The binder covers a patch of strands and loops on a YdhG-like domain-containing protein from Actinomycetes. This surface offers aromatic rings to pack against, along with positively charged side chains and backbone groups open to hydrogen bonding. The binder is a nanobody, whose framework carries three variable loops, CDR1 to CDR3.

Target sequence: MPAPKVASVEEFFARLDDVQRPHVEALRALSLEAAEGTEIVEALKFNVPAYAAQTMVWTLQVFKNHCSVRFPVAFFVDRRDEAIAAGYDAIEGALKIRWDQEVPEAIVRRLLAERVDDYEAGHTAWSTPGQRTRPKT

Starting nanobody: EVQLLESGGGLVQPGGSLRLSCAASGRTLSNNLMAWFRQAPGKERELVSEIFDDGTTYYADSVKGRFTISRDNSKNTLYLQMNSLKPEDTAVYYCNAIVFTDEDLDEYWGQGTLVTVSS

Backbone model:
């Protein structure tokens, strides 16, 4: 079921339930920490909190069974090992945190700092060639 | 469930212009990122331009100032205006959409349209 449309980041967080809120607020705090002193600001994109400068740098997503920190595939695909070793699911573009898991704050803090460096080094595009999906014929 | 169909490719001389279209059909796209990619013979597919649902855009350096991405949400259509075309722009151009869903994201590709820039 699609998430309800929200008008602002404030409304997004106001709609979180008691299980979701402590997880997603922790991710928000880490996101704001990583963005401090940079051109990155919190905004609403795709009906979710996004951290963006000229373009989008990362987003936070909420799903039925988990939340995610989402990155460009080009950045994250080769940076999944630490999270996987710590017991978290990590797909090519997202770190997933189930509601029954603690937020891996040290891992997330490091990933966000690395993504800021990656973005500032000029990797500002979000889209990458899809290695896992192909055009339908 | 979503199909993307490119059109508008063709043969053009250097310095010419073309306008590519990508019509989306199936369910209405919302909360999406759309992009144009291109693939020249023997090369990897590369990002040309992308446009976010809020209208924010990105252009590869090789096309900046010459190409303009746009979208018409009422027609569910993405456009690429290509001006001052060069032989190195010769490629198959692909439309791409990433749709954020409540489970993950879905990615869709068109079949491509050929642009040939030749003197």
């Amino acid at each position: 079921m699609p998430a309800p449309k929200v008008a602002s980041v404030e409304e997004f967080f106001a709609r979180l339930d008691d299980v979701q809120r402590p997880h997603v607020e922790a991710l928000r705090a880490l996101s704001l920490e990583a963005a401090e002193g940079t051109e990155i600001v919190e905004a609403l994109k795709f009906n979710v909190p996004a951290y963006a400068a000229q373009t989008m740098v990362w987003t936070l997503q909420v799903f039925k069974n988990h939340c995610s920190v989402r990155f460009p595939v080009a950045f994250f695909v080769d940076r999944r090992d630490e999270a996987i070793a710590a017991g978290y699911d990590a797909i090519e573009g997202a770190l997933k945190i189930r509601w029954d898991q603690e937020v891996p704050e040290a891992i997330v803090r490091r990933l966000l700092a690395e993504r800021v460096d990656d973005y500032e080094a000029g990797h500002t595009a979000w889209s990458t060639p899809g290695q896992r999906t192909r055009p339908k014929t | 469930e979503v199909q993307l169909l490119e059109s508008g490719g063709g043969l053009v001389q250097p310095g010419g212009s073309l306008r590519l279209s990508c019509a989306a059909s199936g369910r209405t796209l919302s909360n999406n990122l759309m992009a144009w990619f291109r693939q020249a013979p023997g090369k990897e597919r590369e990002l040309v331009s992308e446009i976010f649902d809020d209208g924010t855009t990105y252009y590869a350096d090789s096309v900046k100032g010459r190409f303009t991405i746009s979208r018409d949400n009422s027609k569910n259509t993405l456009y690429l205006q290509m001006n001052s075309l060069k032989p190195e722009d010769t490629a198959v151009y692909y439309c791409n959409a990433i749709v954020f869903t409540d489970e993950d994201l879905d990615e869709y590709w068109g079949q491509g349209t050929l642009v040939t820039v030749s003197s």

Every structure and outcome here is a computer prediction, not a measurement. Numbering is sequential along each chain rather than by an antibody scheme. All edits are in the binder, and each variant is compared with the parent, the best design so far.

## Variant 1: positions 54, 56 and 102

With Asp54→Glu and Thr56→His in CDR2 and Asp102→Leu in CDR3, predicted affinity falls sharply. In the parent, Asp54 forms a salt bridge with target Lys45, Thr56 only grazes the surface, and Asp102 rests against target Pro2. The variant cannot be placed reliably on the target. A longer acid might misalign the salt bridge, but any of the edits could be responsible.

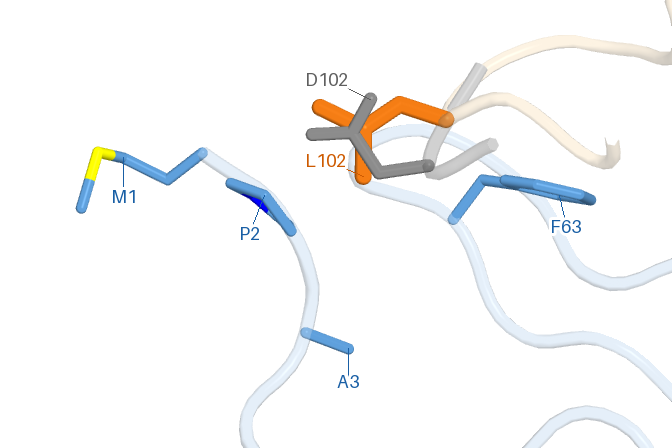
Asp102→Leu near target Met1, Pro2 and Phe63, with the old side chain gray, the new one orange and target residues blue. In every panel, a dashed line is a polar contact in that particular model; the description keeps to bonds found in a majority of the models.

## Variant 2: positions 50, 52 and 100

Glu50→Asp and Phe52→Tyr in CDR2, with Phe100→Asp in CDR3, are strongly disfavored by the calculation. The parent's Glu50 hydrogen-bonds to the backbone of target Trp126 and Ser127, while both phenylalanines lean on target Phe46. No dependable pose emerges for the variant. Plausibly the shorter acid cannot reach its partners, or added polarity suits the aromatic patch poorly.

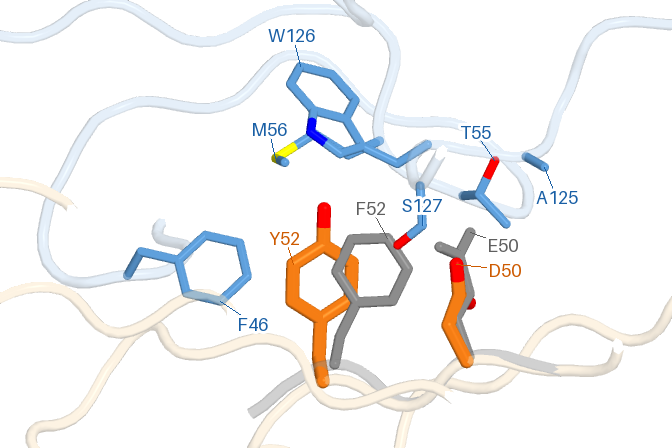
Phe52→Tyr and Glu50→Asp, overlaid on the parent's pose, near target Phe46, Met56, Trp126 and Ser127.

## Variant 3: positions 105 and 107

CDR3 takes Leu105→Phe and Glu107→Tyr, and computed binding goes up. Phe105 lies against target Arg70, as the leucine did. Glu107 hardly reached the target, whereas Tyr107 settles against target Gln131. CDR2 also gains contacts, Phe52 with target Trp126 and Asp53 with target Lys45. Flat rings pack well on arginine and glutamine, so either edit may help. Both carry forward into the new parent.

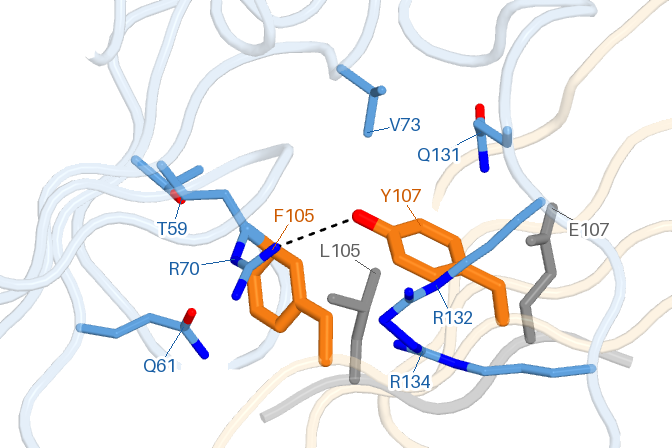
Glu107→Tyr and Leu105→Phe near target Arg70, Val73 and Gln131.

## Variant 4: positions 53, 98 and 102

For Asp53→Ser in CDR2 with Ile98→Leu and Asp102→Tyr in CDR3, the predicted effect is strongly negative. Ser53 still touches target Phe46, but loses the hydrogen bond to its backbone and the contact with target Lys45. Position 98 stays marginal, and Tyr102 trades target Pro2 for backbone hydrogen bonds with target Met1 and Lys64. One reading is that these new bonds cannot repay the loss at 53.

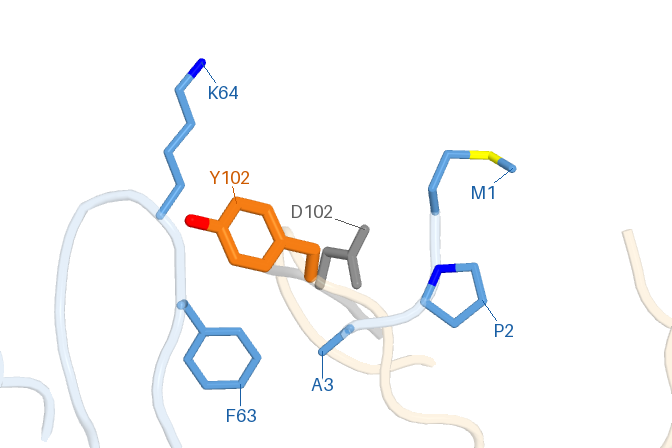
Asp102→Tyr near target Met1, Pro2 and Lys64.

## Variant 5: positions 106 and 108

Asp106→Glu and Tyr108→Trp, both in CDR3, leave predicted affinity essentially unchanged. The old side chains only brush the target's tail, at Arg134 and Lys136, and the new ones make no lasting contact. There seems to have been little to lose. The parent stays.

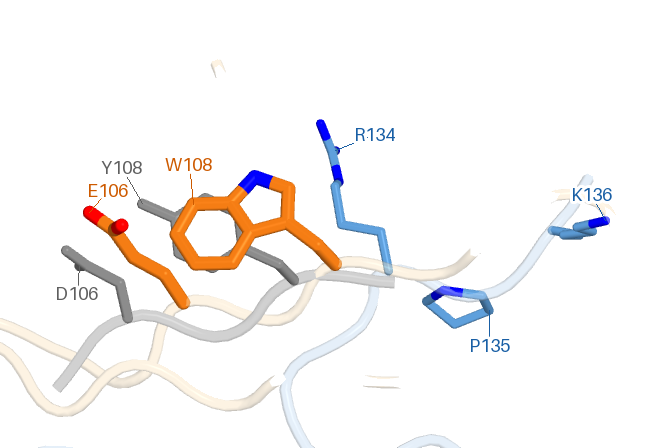
Tyr108→Trp and Asp106→Glu near target Arg134, Pro135 and Lys136.

## Variant 6: positions 50, 53 and 108

After Glu50→Phe and Asp53→Trp in CDR2 and Tyr108→Gln in CDR3, computed binding goes down steeply. The variant's placement is too uncertain to read contacts from. In the parent, both acids hydrogen-bond to target backbone, while Tyr108 is peripheral. Bulky rings cannot accept hydrogen bonds as a carboxylate does, which makes the CDR2 edits the likelier cause.

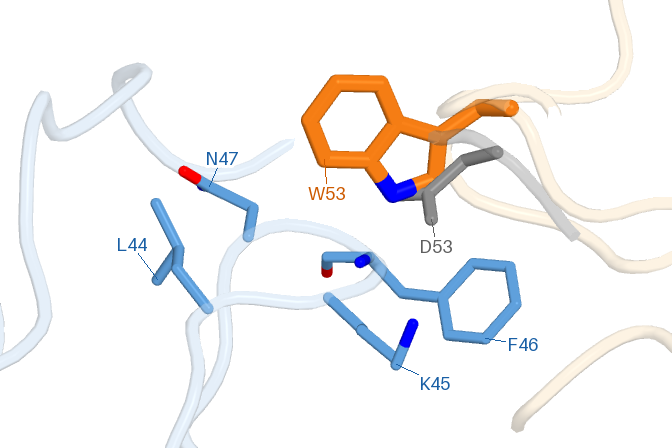
Asp53→Trp, overlaid on the parent's pose, near target Lys45, Phe46 and Asn47.

## Variant 7: positions 33 and 106

Pairing Leu33→Phe in CDR1 with Asp106→Glu in CDR3 is disfavored by the calculation. Phe33 keeps the leucine's contacts with target Phe46 and Trp126 and adds target Ser127, but the binder's Tyr107 loses its packing against target Gln131. Glu106 again finds no steady partner. Since it was tolerated in variant 5, suspicion falls on the larger ring at 33, which may crowd the interface.

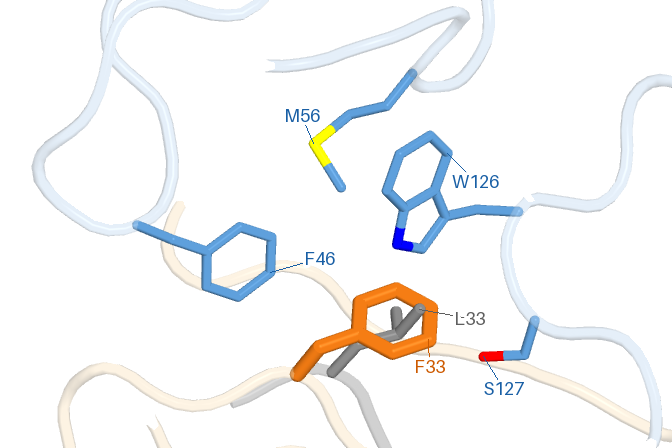
Leu33→Phe near target Phe46, Trp126 and Ser127.

## Variant 8: positions 33 and 58

With Leu33→Ala in CDR1 and Tyr58→Ala in CDR2, predicted affinity falls. Ala33 reaches target Phe46 but no longer Trp126, and Ala58 gives up the tyrosine's packing against target Thr55 and Ala125. The binder shifts, gaining some contacts while Phe52 leaves target Met56 and Tyr107 leaves target Gln131. The lost bulk probably helped to seat it.

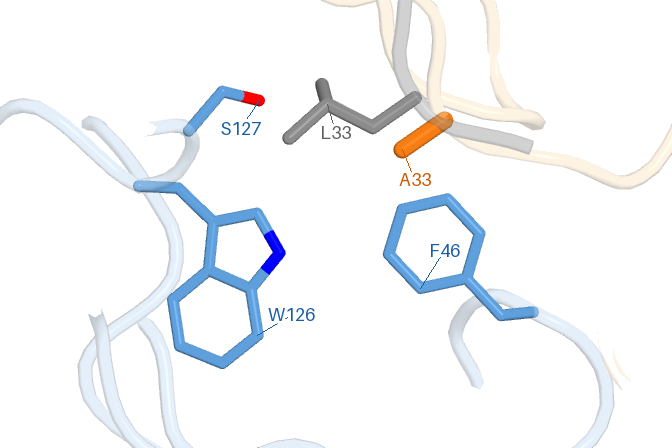
Leu33→Ala near target Phe46, Trp126 and Ser127.

## Variant 9: positions 53 and 107

Asp53→Met in CDR2 accompanies the reversion Tyr107→Glu in CDR3, and the predicted effect is large and negative. No trustworthy pose results. Methionine is a poor substitute in the hydrogen bond to the backbone of target Phe46, and the ring that met target Gln131 is gone. The starting design docked with Glu107, which hints that Met53 is the greater problem.

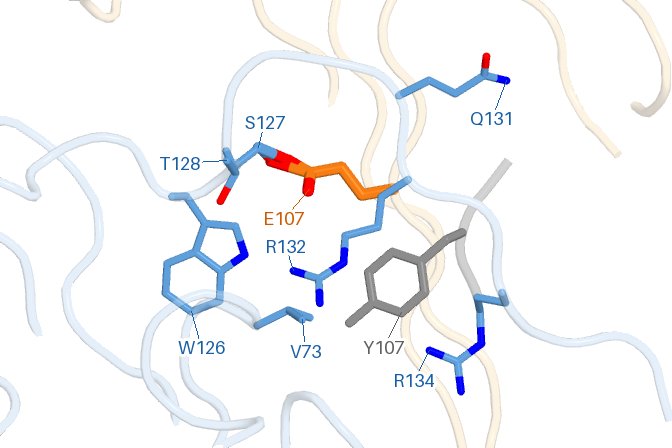
Tyr107→Glu near target Thr128, Gln131 and Arg132.

## Variant 10: positions 52 and 58

Two CDR2 edits, Phe52→Ile and Tyr58→Gly, send computed binding far down. Phe52 spanned target Phe46, Thr55, Met56 and Trp126, whereas Ile52 meets only target Lys45 and Phe46. Gly58 holds no contact, and the binder's Tyr107 again slips from target Gln131. Broad rings apparently cover this surface better, though the two losses cannot be separated.

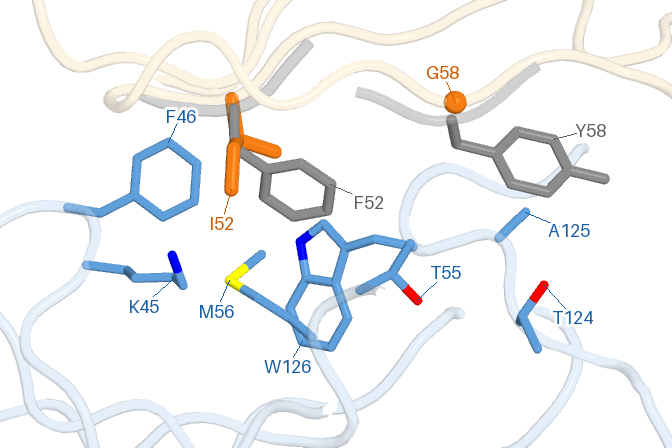
Phe52→Ile and Tyr58→Gly near target Phe46, Thr55, Met56 and Ala125.

## Variant 11: positions 52, 53 and 106

Phe52→Trp and Asp53→Gly in CDR2, plus Asp106→Phe in CDR3, are heavily disfavored by the calculation. Trp52 keeps the phenylalanine's partners, and Phe106 adds packing along target Thr133, Arg134 and Pro135. Gly53, however, loses target Lys45 and the hydrogen bond to target Phe46. As in variant 4, extra contacts elsewhere seem unable to replace Asp53.

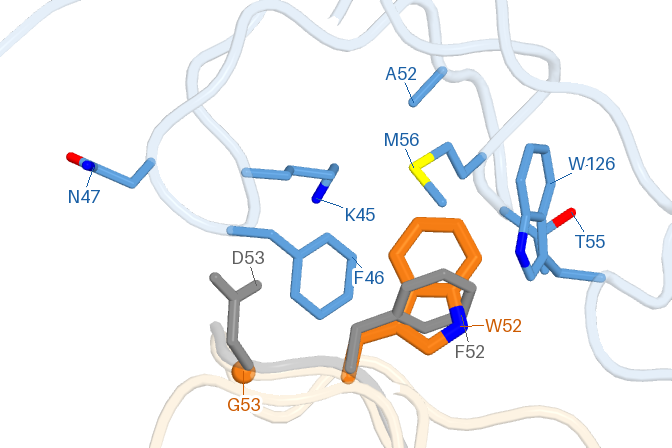
Phe52→Trp and Asp53→Gly near target Lys45, Phe46, Met56 and Trp126.

## Variant 12: positions 102 and 105

With Asp102→Glu and Phe105→Tyr in CDR3, predicted affinity rises. The longer acid at 102 rests against target Phe63 instead of Pro2, and Tyr105 stays against target Arg70. The gain could come from the new contact or from a hydroxyl that suits the arginine's polar surroundings. This variant becomes the parent.

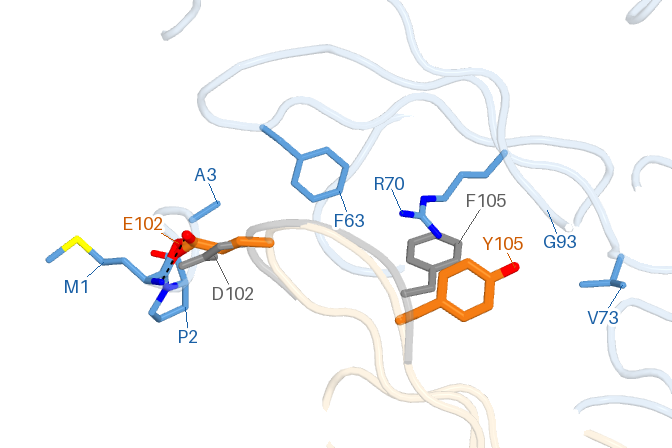
Phe105→Tyr and Asp102→Glu near target Pro2, Phe63 and Arg70.

## Variant 13: positions 53, 106 and 107

Asp53→Lys in CDR2 joins Asp106→Ser and Tyr107→Phe in CDR3, and computed binding drops steeply. The variant has no reliable pose. In the parent, Asp106 is marginal, while Tyr107 lies along target Gln131 and Arg132 and makes a backbone hydrogen bond with target Thr133. Phenylalanine could in principle do the same. The charge reversal at 53, beside target Lys45, is the more probable cause.

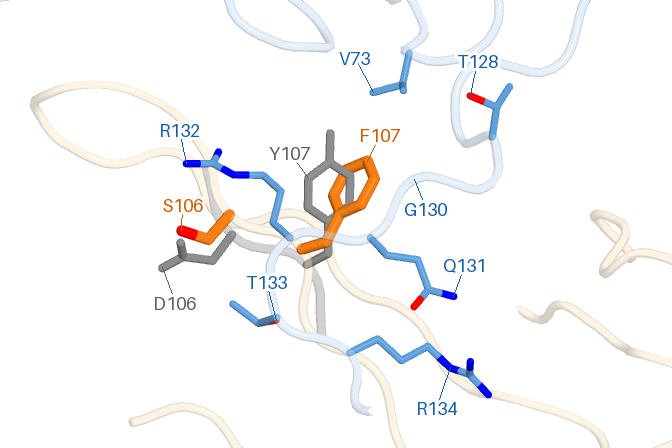
Tyr107→Phe and Asp106→Ser near target Gln131, Arg132, Thr133 and Arg134.

## Variant 14: positions 32, 102 and 103

For Asn32→Ala in CDR1 with Glu102→Asp and Glu103→Asp in CDR3, the predicted effect is positive. The edited residues' own contacts do not explain this: all three only skim the target, and position 102 loosens from target Phe63. Elsewhere in the binder, Phe100 gains target Met56 and Trp126, and Glu50 gains target Ala125. Shorter side chains at the rim may let the center sit closer. All three edits are kept.

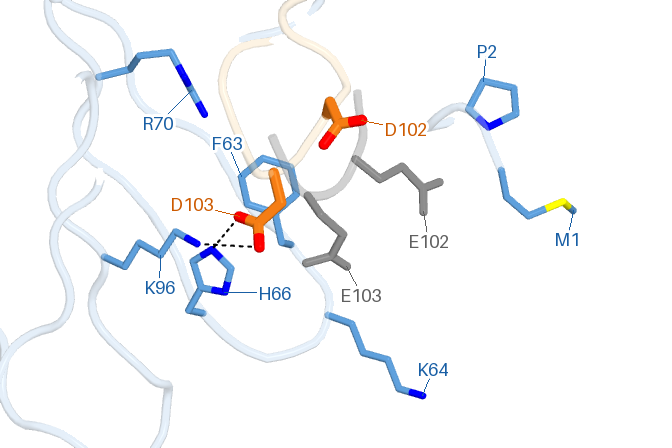
Glu102→Asp and Glu103→Asp near target Phe63, Arg70 and Lys96.

## Variant 15: positions 58 and 104

Tyr58→Ser in CDR2 and Asp104→Asn in CDR3 make predicted affinity fall. Ser58 loses the packing against target Ala125. Asp104, paired with target Arg70 in the starting design, touches target Ile91 in the parent and forms a salt bridge with target Lys96. Neutral Asn104 makes only glancing contact. Either the missing ring or the missing charge could account for the result.

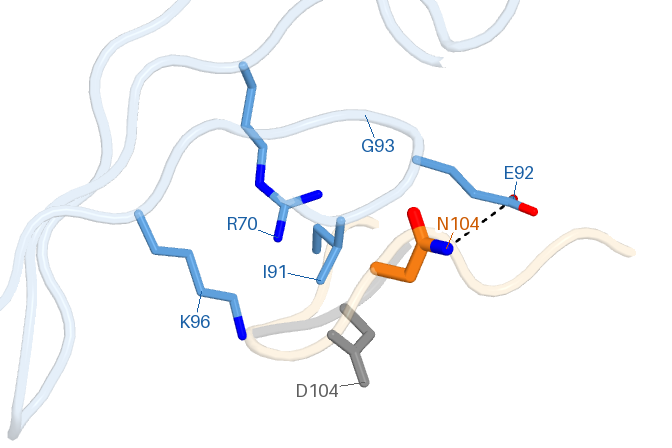
Asp104→Asn near target Arg70, Ile91 and Lys96.

## What the target wants

The best design is variant 14, with predicted binding far above that of the start. Its net edits are Asn32→Ala, Glu103→Asp, Leu105→Tyr and Glu107→Tyr.

Final nanobody: EVQLLESGGGLVQPGGSLRLSCAASGRTLSNALMAWFRQAPGKERELVSEIFDDGTTYYADSVKGRFTISRDNSKNTLYLQMNSLKPEDTAVYYCNAIVFTDDDYDYYWGQGTLVTVSS

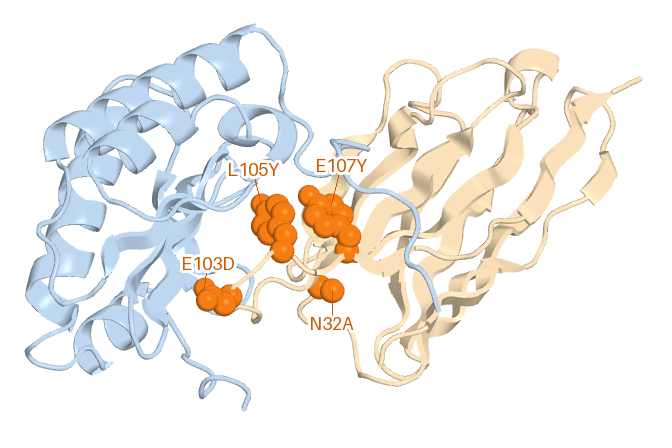
The final complex, with the target pale blue, the binder pale orange and side chains that differ from the start as orange spheres.

No edit was tested alone, so preferences at single positions are inferences. The predictions favor a hydrophobic center of binder Leu33, Phe52 and Phe100 over target Phe46, Met56 and Trp126, flanked by Tyr58 against target Ala125. The binder's framework contributes Phe37 and Arg45 against target Pro129, though neither was varied.

Around that center, they favor acids with specific partners: Glu50 at the backbone of target Trp126 and Ser127, Asp53 at the backbone of target Phe46, Asp54 with target Lys45, and Asp104 with target Lys96. The evidence is most consistent for Asp53, since every variant replacing it shows a large predicted loss.

Rings at binder positions 105 and 107 and short side chains at 32 and 103 accompany predicted gains, although none is among the final model's main contacts. The calculation disfavors designs that replace the anchoring acids, shrink Phe52 or Tyr58, or make Leu33 larger or smaller, even when they add contacts elsewhere.